# Mutating a minibinder against a phage transcription accessory protein

The target is the late promoter transcription accessory protein from Caudoviricetes, the tailed phages, or possibly one domain of it. Its binding site is mostly helical and mixes hydrophobic, polar and charged side chains.

Target sequence: MILKQLVEISSTLQCSLFEAASIYCEEHDLEQEAFVQILDKHVLDQIRNSAVQDRKVRKCIQEPTATLF

Starting binder, 94 residues: SPMVRAAERFLELLDELPDGASASEALAPFLWVILEFAANAGKPALARNAHHRRFLRQEIRRASREGENVKERAKEAGREVIEAAEEEDRRQPN

All structures here come from modelling, and every effect on binding is predicted from them rather than measured. Each step makes a mutation in the working design, the best binder so far, and is compared with that design.

## Step 1: E25K

Binder Glu25, on helix 2, has no consistent contact with the target. What happens when lysine reverses its charge?

Result: The mutation is expected to hurt, so Glu25 stays. The variant cannot be placed reliably on the target. Repulsion from basic target residues is possible, but there are no contacts to confirm it.

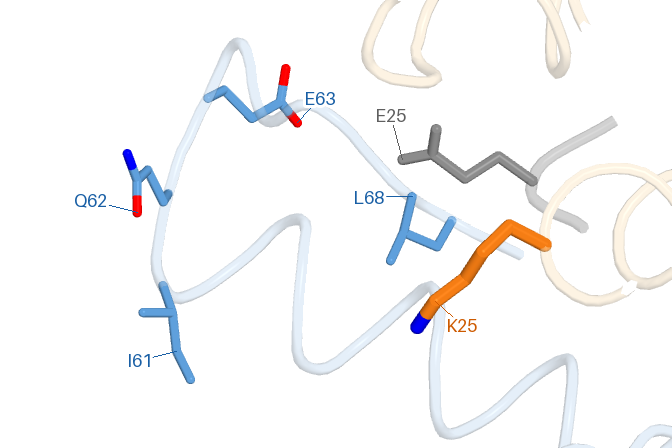
E25K near target Ile61, Gln62, Glu63 and Leu68, with the old side chain gray, the new one orange and target residues blue. Here and below, any dashes link polar atoms that lie close in one sampled model; the text goes by what most predictions agree on, which may be fewer bonds.

## Step 2: E25N

What if the same Glu25, without a regular target partner, becomes a neutral asparagine?

Result: Predicted binding is about the same, and the working design is unchanged. Asn25 finds no lasting partner either. Losing the negative charge seems tolerable, which suggests that lysine's penalty comes from what it introduces.

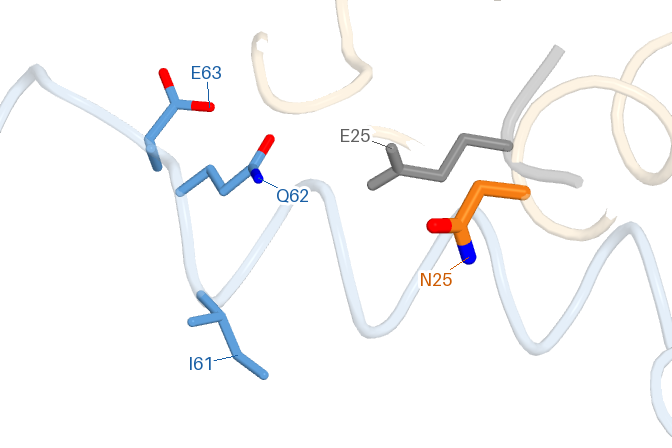
E25N near target Ile61, Gln62 and Glu63.

## Step 3: A28L

Binder Ala28, on helix 2, rests against target Phe18. How does the larger leucine fare here?

Result: This variant is predicted to bind more tightly and becomes the working design. Leu28 touches target Glu19 and Ser22 as well as Phe18. The binder shifts, bringing its Arg9 and Leu13 against target Cys60 and breaking the salt bridge from its Glu16 to target Arg55. Leucine probably covers surface that alanine's methyl group cannot reach.

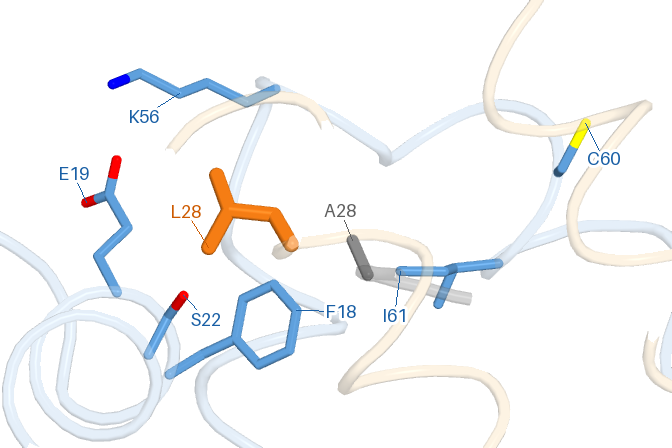
A28L with target Phe18, Glu19, Ser22, Lys56, Cys60 and Ile61.

## Step 4: L35D

Binder Leu35, on helix 2, lies against target Phe18 and Arg48. What does an aspartate do between an aromatic ring and a positive charge?

Result: Much weaker binding is predicted, and Leu35 is retained. No dependable bound arrangement emerges. Aspartate could in principle pair with arginine, but removing hydrophobic surface and stripping water from a carboxylate likely cost far more than that would return.

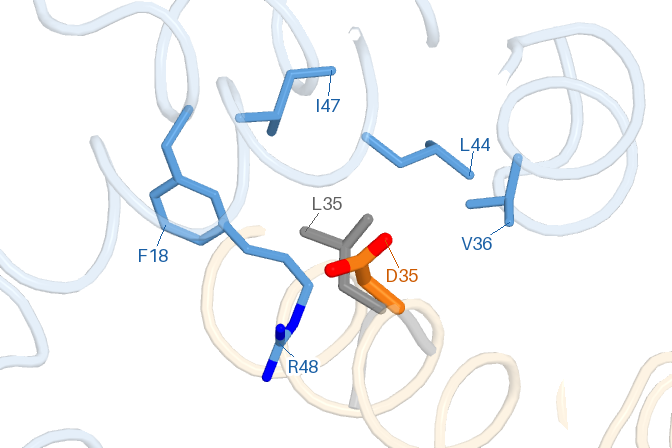
L35D overlaid on the earlier pose, with target Phe18, Val36, Leu44, Ile47 and Arg48.

## Step 5: F30H

Binder Phe30, on helix 2, leans on target Gln32. What follows from a smaller, more polar histidine ring?

Result: Histidine is expected to hurt badly and is set aside. The binder's placement becomes uncertain, so contacts cannot supply the reason. The ring may give up nonpolar contact without positioning its nitrogens for a useful hydrogen bond.

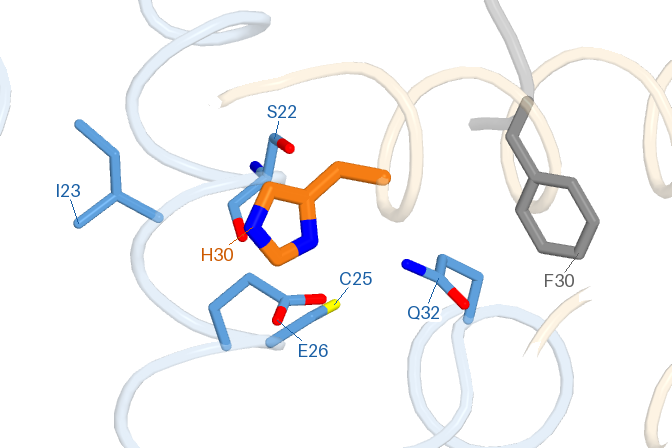
F30H overlaid on the earlier pose, with target Ser22, Ile23, Cys25, Glu26 and Gln32.

## Step 6: R57Q

Binder Arg57, on helix 3, forms salt bridges with target Glu31 and Glu33 and a hydrogen bond with Gln32. How does an uncharged glutamine compare?

Result: The variant is predicted to bind far more tightly, and R57Q is carried forward. Gln57 keeps the hydrogen bond but loses the salt bridges. The binder repositions, with its Met3 and Phe10 meeting target Phe69 and its Ser24 meeting target Ser22. A shorter side chain may allow a better overall fit that outweighs the lost charge pairs.

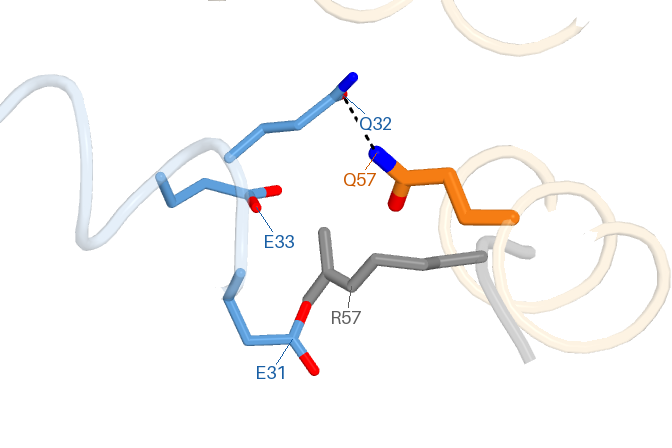
R57Q beside target Glu31, Gln32 and Glu33.

## Step 7: E36Y

Binder Glu36, on helix 2, makes a salt bridge with target Arg48. What is the effect of exchanging it for tyrosine?

Result: Little change in binding is expected, so Glu36 remains. Tyr36 touches target Thr65, while binder Glu25 and Leu28 pick up contacts with target Lys56. Either these offset the missing salt bridge, or that bridge contributes little.

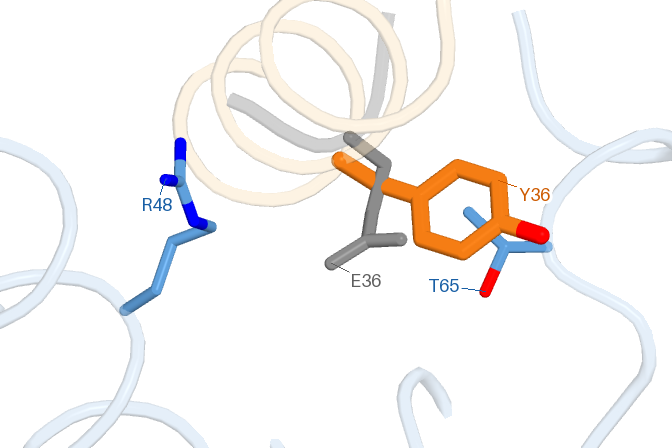
E36Y with target Arg48 and Thr65.

## Step 8: F30L

In the working design, binder Phe30 now sits against target Phe69. What if leucine keeps the position hydrophobic but removes the ring?

Result: The binder is predicted to bind more weakly, and the mutation is dropped. Leu30 only grazes target Gln32. The binder moves, and its Phe10 and Leu56 also leave target Phe69. Breaking up this hydrophobic cluster probably costs more than binder Lys43 gains by reaching target Gln37 and Leu39.

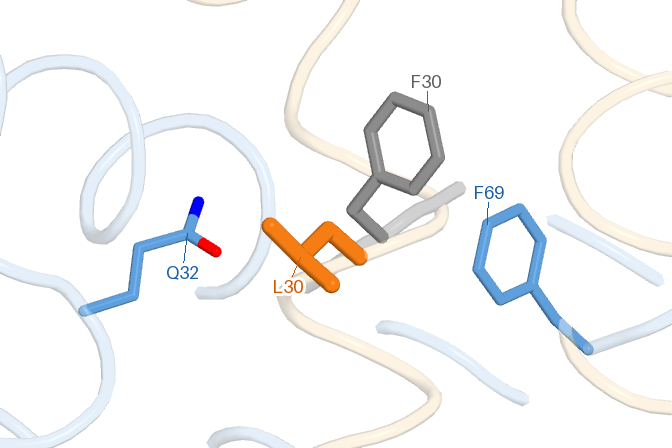
F30L with target Gln32 and Phe69.

## Step 9: L13V

Binder Leu13, on helix 1, contacts target Lys59 and Cys60. Does shortening it to valine matter?

Result: The predicted effect is neutral, and Leu13 stays. Val13 reaches the same target residues, suggesting that either hydrophobic side chain is large enough for this spot.

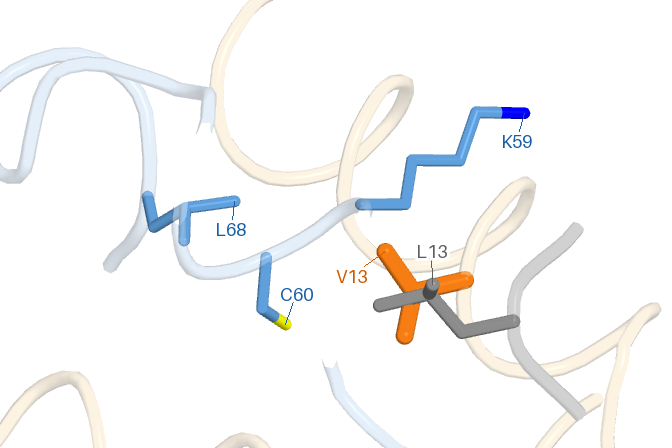
L13V with target Lys59, Cys60 and Leu68.

## Step 10: R53F

Binder Arg53, on helix 3, pairs with the charge of target Glu33 and touches Phe69. What happens with phenylalanine in its place?

Result: The mutation is expected to help and joins the working design. Phe53 itself just brushes target Glu33. The binder shifts so that its Met3, Ala6 and Phe10 leave target Phe69, its Phe30 returns to target Gln32, and its Lys43 makes hydrogen bonds with target Val36 and Gln37. The benefit may lie in this rearrangement, since the ring's own contact explains little.

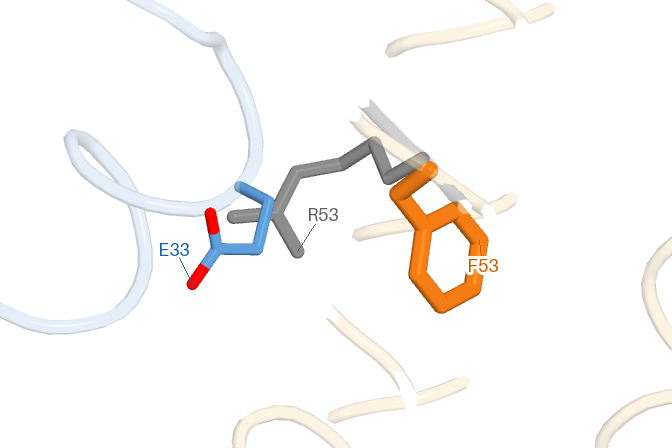
R53F beside target Glu33, with the earlier binder overlaid on the new pose.

## Step 11: Q57N

Binder Gln57 lies along target Glu31 and Gln32 and hydrogen-bonds to the latter's backbone. How does asparagine, the same amide on a shorter stalk, perform?

Result: Weaker binding is predicted, so glutamine is kept. Asn57 scarcely reaches those residues, and the hydrogen bond disappears, as does one from the backbone of binder Leu27 to target Gln32. Asparagine appears too short to span the gap.

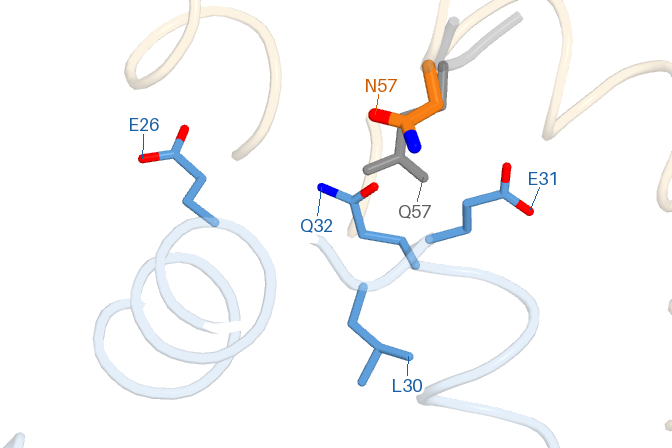
Q57N with target Glu26, Leu30, Glu31 and Gln32.

## Step 12: F30N

Binder Phe30 is once more resting on target Gln32. What does a small, polar asparagine do here?

Result: This design is predicted to bind more tightly and takes over as the working design. Asn30 hydrogen-bonds to target Gln32. Binder Glu16 regains its salt bridge with target Arg55 and binder Leu35 meets target Val36, although some contacts elsewhere are lost. The amide probably offers a bond that leucine cannot make and histidine may be poorly shaped for. Those residues were tried in different working designs, however, so the comparison is imperfect.

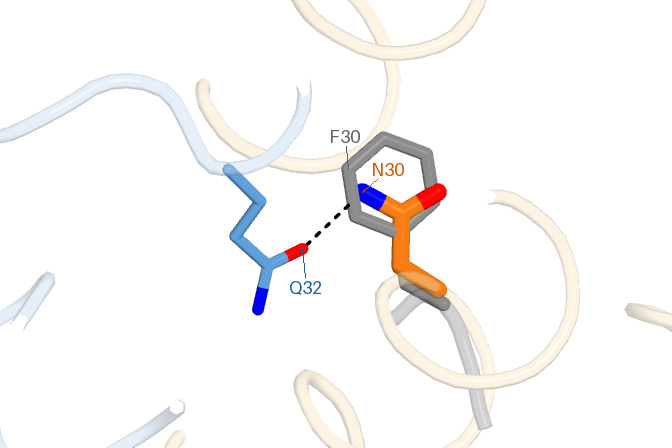
F30N beside target Gln32.

## Step 13: L46F

Binder Leu46, on helix 3, nestles against target Glu33 and Gln37. How does the site respond to a bulkier phenylalanine?

Result: The swap is expected to hurt, leaving Leu46 in place. Phe46 touches the same residues, but nearby binder Lys43 loses its hydrogen bonds and packing with target Gln37. The ring likely crowds that neighbouring interaction.

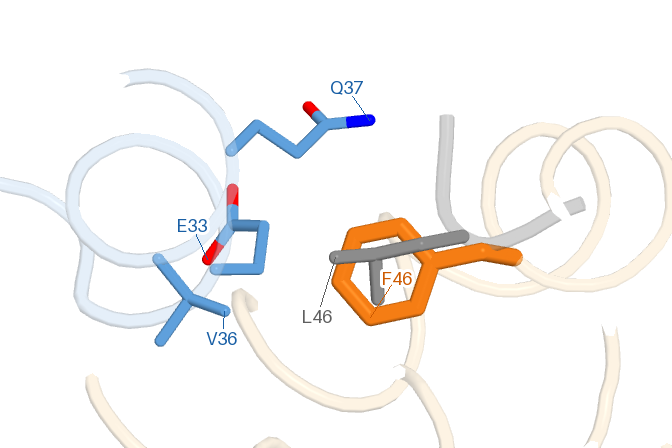
L46F with target Glu33, Val36 and Gln37.

## Step 14: R61L

Binder Arg61, on helix 3, forms salt bridges with target Glu26 and Asp29 and a hydrogen bond to the backbone of Leu30. What if it becomes leucine?

Result: Binding is predicted to stay about level, and Arg61 is retained. Leu61 makes no lasting target contact, and binder Ser24 replaces Gln57 as a hydrogen-bond partner of target Glu26. The arginine's interactions may bring little net benefit, as is common where water competes for charged groups.

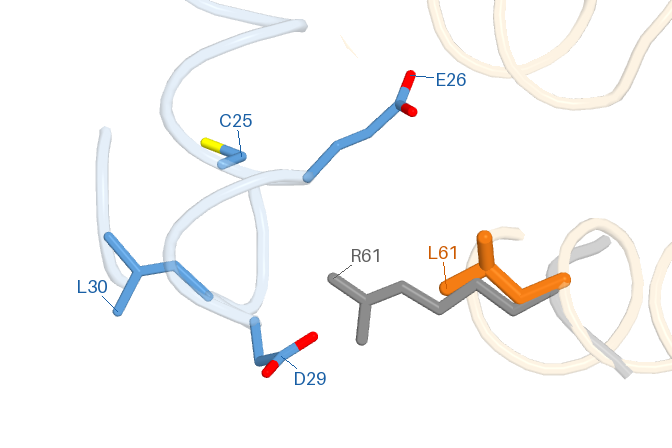
R61L with target Cys25, Glu26, Asp29 and Leu30.

## Step 15: R61V

What if Arg61, with those same salt bridges and backbone bond, gives way to the smaller, beta-branched valine?

Result: Again no real difference is expected, and the working design stands. Val61 does not engage the target, and the same exchange of partners occurs at target Glu26. Together, the two variants suggest that this position's charge is dispensable.

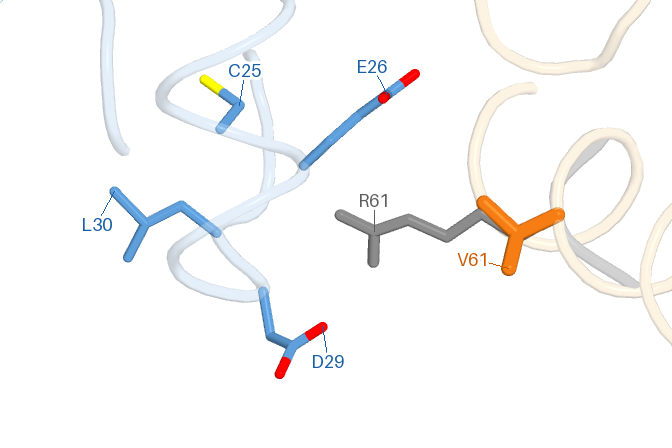
R61V with target Cys25, Glu26, Asp29 and Leu30.

## Step 16: Q57Y

Binder Gln57 now hydrogen-bonds to target Glu26 and the backbones of Leu30 and Gln32, while lying against Glu31 and Gln32. How does tyrosine compare?

Result: It is expected neither to help nor to hurt, so Gln57 stays. Tyr57 bonds to the backbones of target Cys25 and Leu30 and lies along Leu30, Glu31 and Gln32. Unlike asparagine, it seems long enough to reach the target backbone and stand in for glutamine.

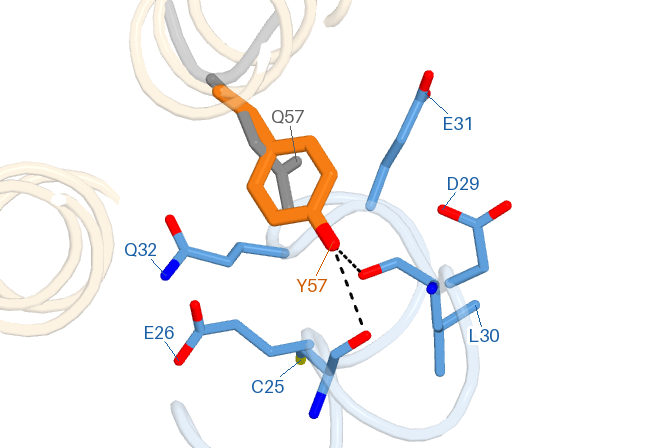
Q57Y with target Cys25, Glu26, Asp29, Leu30, Glu31 and Gln32.

## Step 17: K43H

Binder Lys43, on helix 3, hydrogen-bonds to the backbones of target Gln37 and Leu39. It also rests on Gln37 and bonds to it through its own backbone. What does histidine do here?

Result: The variant is predicted to bind far more weakly, and Lys43 is kept. His43 has no stable target contact. The binder shifts, separating its Glu16 from target Arg55 and its Trp32 from target Val52. Lysine's long, positively charged side chain suits backbone carbonyls, and the shorter, mostly neutral histidine probably cannot anchor there.

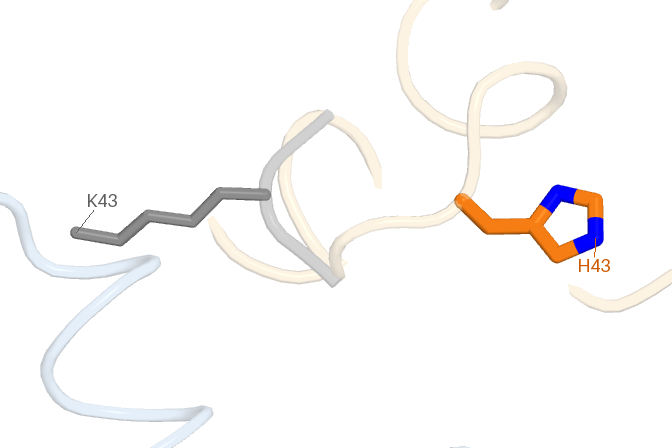
K43H, with the earlier binder overlaid on the new pose and no target residue close enough to draw.

## The combined design: A28L/F30N/R53F/R57Q

The best design in the series carries A28L/F30N/R53F/R57Q. It is predicted to bind far more tightly than the start, and its interface is modelled with confidence.

Final binder: SPMVRAAERFLELLDELPDGASASEALLPNLWVILEFAANAGKPALARNAHHFRFLQQEIRRASREGENVKERAKEAGREVIEAAEEEDRRQPN

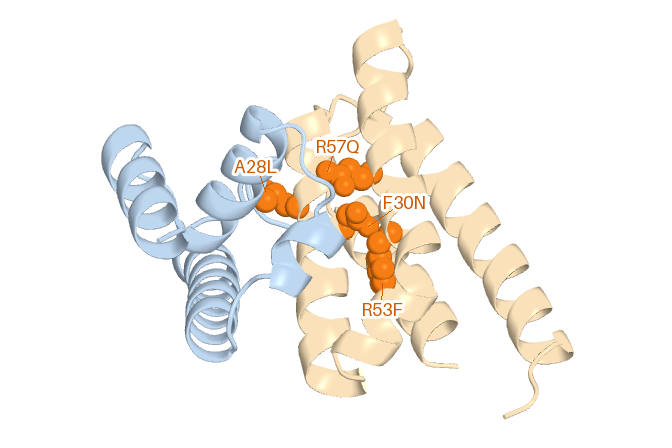
The whole final complex, with the target pale blue, the binder pale orange and side chains that differ from the start as orange spheres.

## What this target wants from a binder

The predictions favor a hydrophobic face on binder helix 2. Leu28, Leu31, Trp32 and Leu35 gather around target Phe18, while binder Ile34 and Leu35 cover target Val36. Leucine is preferred over alanine at 28 and strongly over aspartate at 35. The roles of positions 31, 32 and 34 rest on modelled contacts alone.

Around target Gln32, they favor neutral hydrogen-bonding side chains on the binder: asparagine at 30, and glutamine or tyrosine at 57. Near target Gln37, they favor lysine at binder position 43, with leucine beside it at 46. Phenylalanine is preferred to arginine at 53, possibly through the way the whole binder sits.

The substitutions to avoid, by these predictions, are lysine at 25, histidine or leucine at 30, aspartate at 35, histidine at 43, phenylalanine at 46 and asparagine at 57. Salt bridges are a poor guide here: removing them at binder positions 36 and 61 leaves predicted binding about the same, and the replacements for arginine at 53 and 57 are expected to help.